Interviewer: The target is guanylate kinase from Sulfobacillus thermosulfidooxidans: MKGHIFILIGPSGAGKTTLANTLHQEGLAHRIVTWTTRSPRPGEAPGRDYIFVTPGQFDAAFHQGDLLEREYLYGTWYGTPIQALSDALHQNHIVLISMGLQGARTIKQRWPSQSTIVAVLPPNPETLYQRLLNRGISDHDLAVRWPVMQQEVNEAQQLADYLIINDALPRAIAELKHIISQQTSKIL

The starting design is a 66-residue minibinder: MSKVEIYELIIKILEKLYEILEKIIDKNPDMSKKERFKIAKIMYEIHLIINKISRKENEEIKKQKQ

The two are predicted to dock like this:
């Protein structure tokens, strides 16, 4: 396989999806769209942000072996389609995927020399809090997520090969491009 | 029951417990911030257990396909 996987981890609201979409739209990387059992949020589009499936469809795909991994996050399942990832790695030099910590561990175990984990973090807790409110996250969802997000941030920092503090999108994009350039030249 | 069936049953029970805890938070708006934090921490531990069991289940599924 010729591809290298760049795995974006970090809390919801850190800007992972925006970074991945930006590089994809610029033609610099192939982004893998993952599956989820949750409903789309305002502004999300099927096939762009996620493949939105029913729990029954998700369970069937998992038990048939069509998902490389699945992860339960905040009451929702997320999963990586194994065929889409495999095809992307054979067809592209640079593959991007956003996922949770356990999904990232799974990919790193499978492709230890062909994967890089990048943590994308907000500059501070207040910025993360405001970003979640601005995205329309309900009071209920925020109450469930907020008390444990510092643990997730700490675990992401420990797992990641690189760290990006996303306080300004143009800077975060430049940092991600730099990381990709470093890893791609080392592989070559 | 197969290992895959046992793991899936345990996961479904834990998902239900998670949903119940979510509803407790949602239906008790007067709950203190301290009590909400305790319940949210339990919910976090539940999702860690679900993911651990799911990884074991995935390993069994891969064995069956070989």
């Amino acid at each position: 396989m010729k591809g290298h996987i760049f795995i974006l981890i970090g809390p919801s609201g850190a800007g992972k999806t925006t970074l991945a979409n930006t590089l994809h739209q610029e033609g610099l990387a192939h982004r893998i769209v993952t599956w989820t059992t949750r409903s789309p949020r305002p502004g999300e589009a099927p096939g762009r942000d996620y493949i939105f499936v029913t729990p029954g469809q998700f369970d069937a795909a998992f038990h048939q072996g069509d998902l490389l991994e699945r992860e339960y996050l905040y009451g929702t399942w997320y999963g990586t389609p194994i065929q889409a990832l495999s095809d992307a790695l054979h067809q592209n030099h640079i593959v991007l995927i956003s996922m949770g910590l356990q999904g990232a561990r799974t990919i790193k175990q499978r492709w230890p020399s062909q994967s890089t984990i990048v943590a994308v973090l907000p500059p501070n807790p207040e910025t993360l809090y405001q970003r979640l409110l601005n995205r329309g996250i309900s009071d209920h969802d925020l109450a469930v997520r907020w008390p444990v997000m510092q643990q997730e941030v700490n675990e992401a920092q420990q797992l990641a090969d690189y760290l990006i503090i996303n306080d300004a999108l143009p800077r975060a994009i430049a940092e991600l491009k730099h990381i990709i350039s470093q890893q791609t030249s080392k592989i070559l | 029951m197969s290992k895959v069936e046992i793991y899936e049953l345990i996961i479904k029970i834990l998902e239900k417990l998670y949903e119940i805890l979510e509803k407790i938070i949602d239906k008790n708006p007067d709950m203190s911030k301290k009590e909400r934090f305790k319940i949210a921490k339990i919910m976090y531990e539940i999702h860690l257990i679900i993911n651990k069991i799911s990884r074991k289940e995935n390993e069994e599924i891969k064995k069956q396909k070989q």

How does it sit?

Designer: Two helices lie against the target. The binder's I11, E15, Y18, H47 and I50 gather around target Y72 and W77. At one end, binder E8, E57 and I61 meet a patch formed by target F62, H63 and R70. At the other, binder F37, A40 and Y44 face the target helix bearing V144, P147 and E155. All structures and effects here are computed predictions, plausible but untested by experiment.

Interviewer: What does E15Q+I50V+N58H do?

Designer: Predicted affinity is about the same. V50 still touches target Y72 and W77, while Q15 and H58 give up hydrogen bonds to target W77 and the L68 backbone, respectively. Those bonds appear dispensable here.

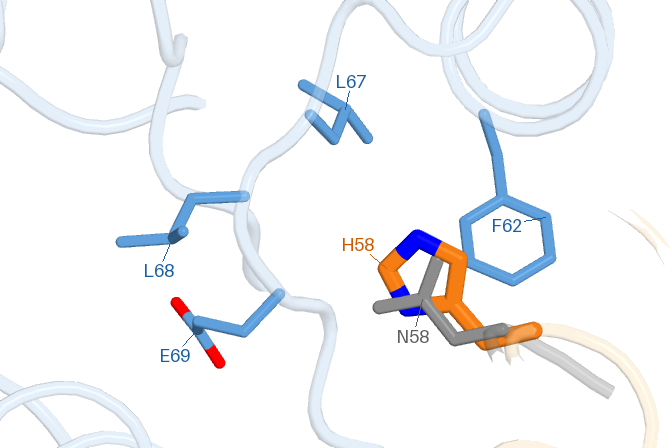
N58H near target F62 and L68, with the old side chain gray, the new one orange and target residues blue. Each close-up shows one of several predicted models, with close polar atoms joined by dashes; the discussion ignores those that don't recur across predictions.

Interviewer: And L48K, in helix 2?

Designer: Predicted binding is stronger, and this becomes the working design. The leucine has no lasting partner, whereas lysine forms a salt bridge with target E155, the likely source of the gain. Binder E22 and D26 also pick up hydrogen bonds to target H140.

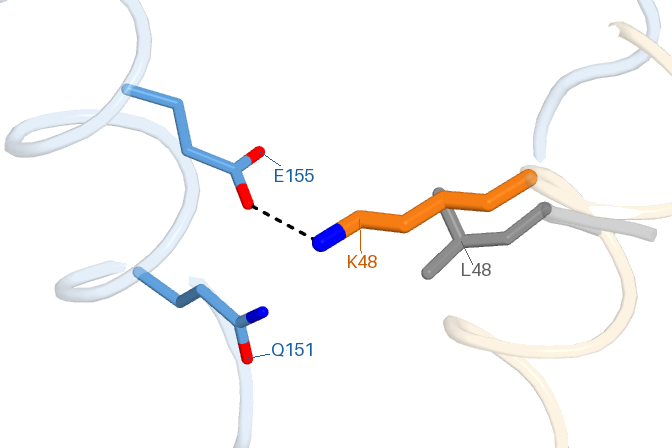
L48K beside target Q151 and E155.

Interviewer: How does E22D+F37A+E57S fare?

Designer: The calculation has no real preference, so the working design stays. D22 still hydrogen-bonds to target H140, and A37 still meets target P147. S57 loses the glutamate's hold on target F62, H63 and R70, and the contacts don't explain why that is tolerated.

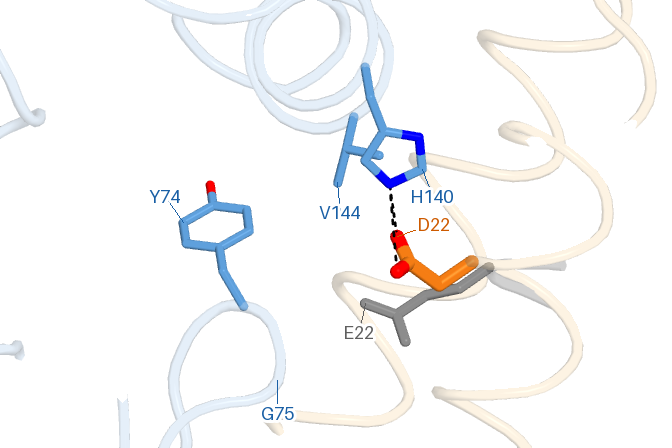
E22D with target H140 and V144.

Interviewer: What about R36K?

Designer: Predicted affinity is lower. Arginine only grazes target A143, and lysine finds no stable partner. The cost may be indirect, since binder E22 leaves target H140 and binder Y44 leaves target E152.

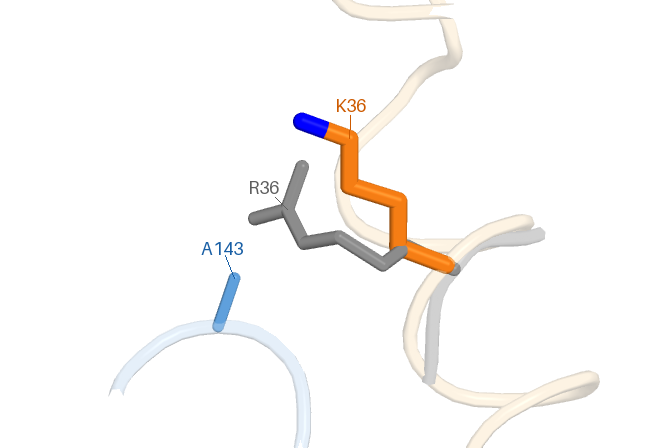
R36K near target A143.

Interviewer: And K12R, in helix 1?

Designer: Predicted binding is essentially unchanged. K12 pairs with target D59 in the starting design but not steadily in the working design, and arginine merely brushes it.

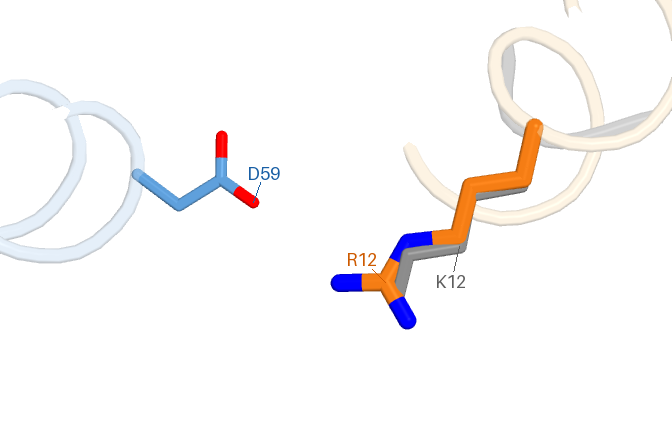
K12R near target D59.

Interviewer: What happens with E22L+I25W+F37L?

Designer: The calculation disfavors it. The bulky W25 rests against target H140 and V144, and L37 keeps target P147, but L22 cannot replace the glutamate's hydrogen bond to H140. Binder E15 also loses its bond to target W77. No single substitution can be blamed.

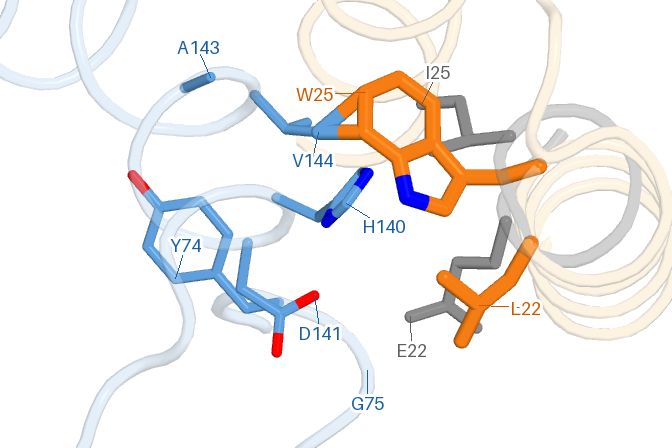
I25W and E22L with target H140 and V144.

Interviewer: And I25V+F37Y+I61V?

Designer: Predicted binding is weaker. V25 touches target V144 and Y37 stays on target P147, but the shorter V61 loses target F62, keeping only H63. Binder E22 again parts from target H140. Either loss could contribute.

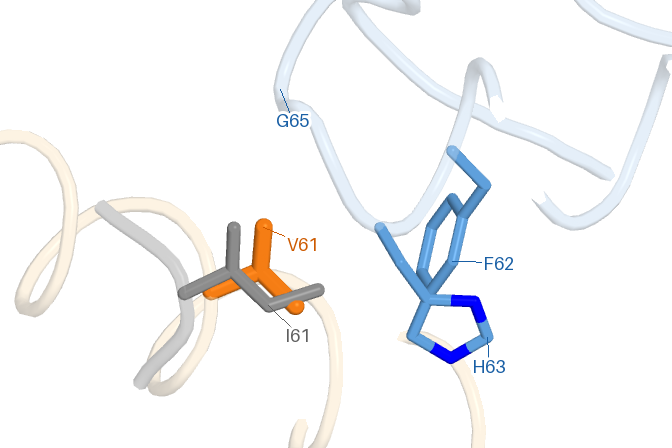
I61V beside target F62 and H63.

Interviewer: What does Y44K do?

Designer: It lowers predicted affinity. The tyrosine lies against target Y74, V148, Q151 and E152 and hydrogen-bonds to E155. Lysine reaches only target P147, V148 and Q151, so it probably fills this broad site less well. Binder E22 loses target H140 too.

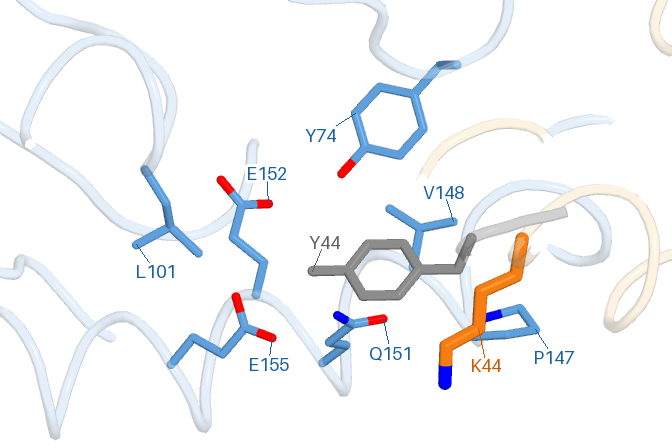
Y44K among target Y74, V148, Q151 and E155.

Interviewer: How about K41F+H47Q+R55V, all in helix 2?

Designer: Predicted affinity is higher, and these join L48K in the working design. Where lysine skims the surface, F41 settles on target P147 and V148, a nonpolar patch suited to a ring. Q47 preserves histidine's hydrogen bond to the target Y74 backbone, and V55 trades a hydrogen bond with target Q102 for packing. The new ring is a plausible contributor, but no variant isolates it.

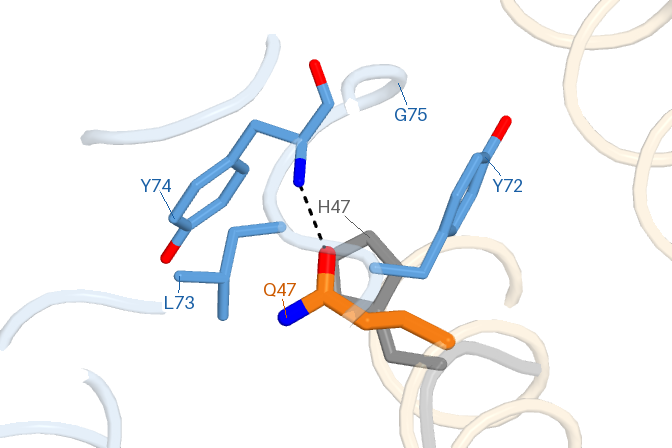
H47Q with target Y72, L73 and Y74.

Interviewer: What comes of E22D+V55L+I61L?

Designer: Predicted affinity stays level, so it isn't kept. D22 gains a hydrogen bond to target H140 as binder D26 loses one, perhaps an even trade. L55 sits more loosely on target Q102, while L61 still covers target F62 and H63.

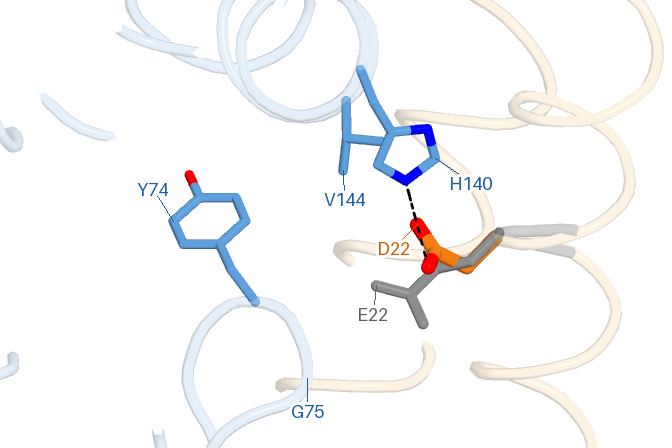
E22D near target Y74 and H140.

Interviewer: And E22D+E57S+N58G?

Designer: Predicted binding hardly moves. D22 again takes over the bond to target H140. S57 gives up the salt bridge to target R70, and G58 the bond to the target L68 backbone, suggesting that neither is essential.

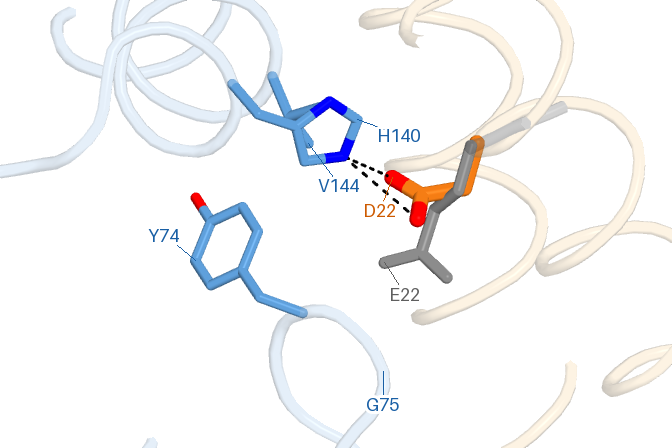
E22D beside target H140 and V144.

Interviewer: What about I11V?

Designer: It is neutral in the calculation. Valine is a carbon smaller but still reaches target W77, which seems sufficient.

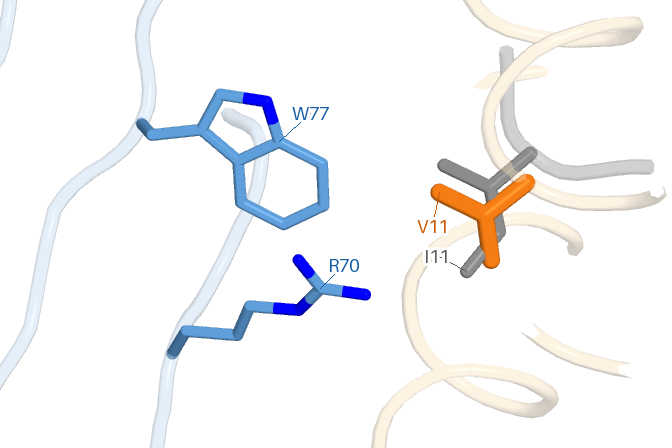
I11V with target R70 and W77.

Interviewer: And V55N?

Designer: Predicted affinity is similar. Valine rests on target Q102, while the polar asparagine only skims Q102 and T106, so that packing probably contributes little.

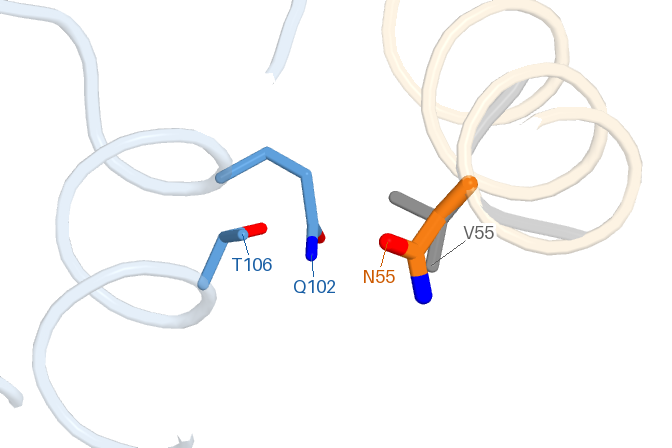
V55N near target Q102 and T106.

Interviewer: How does Y44K+I49L+N58G compare?

Designer: Predicted binding is about equal, and the working design stands. L49, like the isoleucine, makes no lasting contact, and G58 scarcely reaches target F62. This time K44 forms a salt bridge with target E155, which may offset losing the ring. Both the background and the accompanying substitutions differ from the earlier Y44K variant, so that remains an inference.

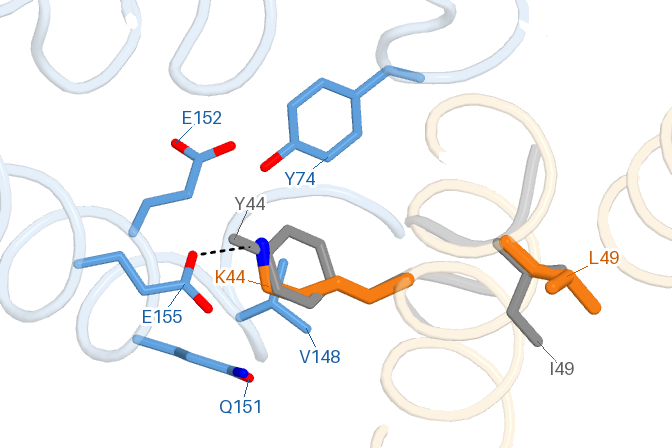
Y44K and I49L with target V148, Q151 and E155.

Interviewer: What does E15Y+A40W+K48Y do?

Designer: Predicted binding is far weaker. Y48 forfeits the salt bridge to target E155, and Y15 loses target W77. Alanine at binder position 40 fits against target V144 and P147, whereas tryptophan meets V144 and R145, and binder F41 comes off P147 as well. The bulk may disturb a close fit, though the three effects can't be separated.

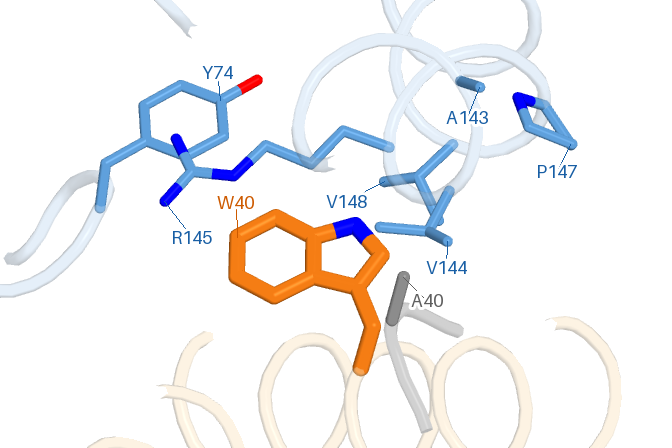
A40W among target V144, R145 and P147.

Interviewer: And E22Q?

Designer: Predicted affinity holds steady. Glutamine lies against target H140 as glutamate does, so the charge appears unnecessary.

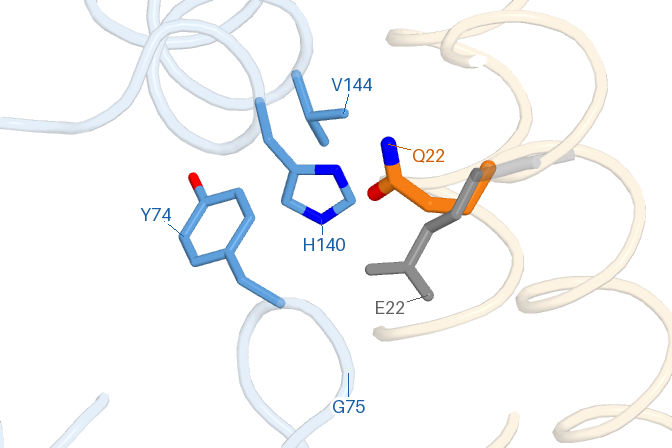
E22Q near target H140 and V144.

Interviewer: What about E22Q+S54H+I61T?

Designer: The calculation strongly disfavors it. E22Q alone is neutral, which points toward the other two substitutions. T61 loses target F62 and H63. H54 hydrogen-bonds to target R70, as serine does, and adds packing on R70 and F62, yet binder E57 and N58 lose hydrogen bonds nearby. Crowding by histidine, lost nonpolar contact, or both may be responsible.

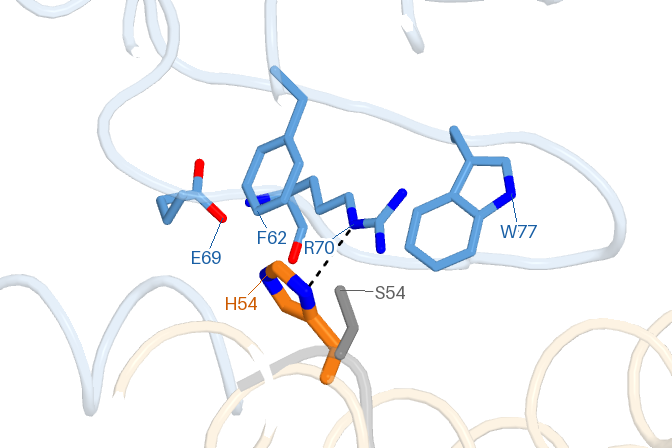
S54H with target F62, R70 and W77.

Interviewer: Which design comes out best overall?

Designer: The one carrying K41F+H47Q+K48 from L48K and R55V, whose predicted affinity is far higher than the start's and whose interface is modelled with confidence: MSKVEIYELIIKILEKLYEILEKIIDKNPDMSKKERFKIAFIMYEIQKIINKISVKENEEIKKQKQ

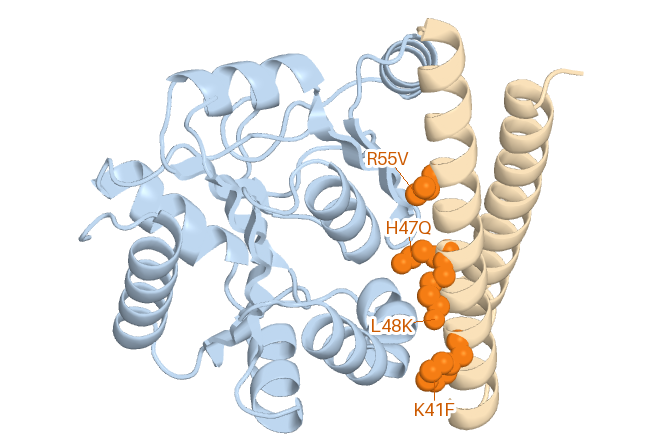
The final complex, with the target pale blue, the binder pale orange and the substituted side chains as orange spheres.

Interviewer: What does this target want from a binder?

Designer: Along the target helix, the predictions favor a positive side chain at binder position 48 to pair with target E155, the only gain traced to a single substitution. Nearby they favor binder Y44, although lysine may serve when it reaches E155. They also appear to favor a small residue at 40 and an aromatic one at 41, against target V144, P147 and V148, though that evidence comes from combined substitutions.

In the middle, the favored design keeps nonpolar side chains at binder positions 11 and 50 on target W77, and a hydrogen bond from 47 to the target Y74 backbone. Binder position 22 suits glutamate, aspartate or glutamine touching target H140; every variant that loses this contact is disfavored. Position 61 suits isoleucine or leucine, large enough to span target F62 and H63.

Binder positions 12, 55, 57 and 58 tolerate the substitutions tried. The predictions caution against losing the charge at 48, replacing R36 with lysine and, less certainly, adding bulk at 40 or 54 or shortening 61.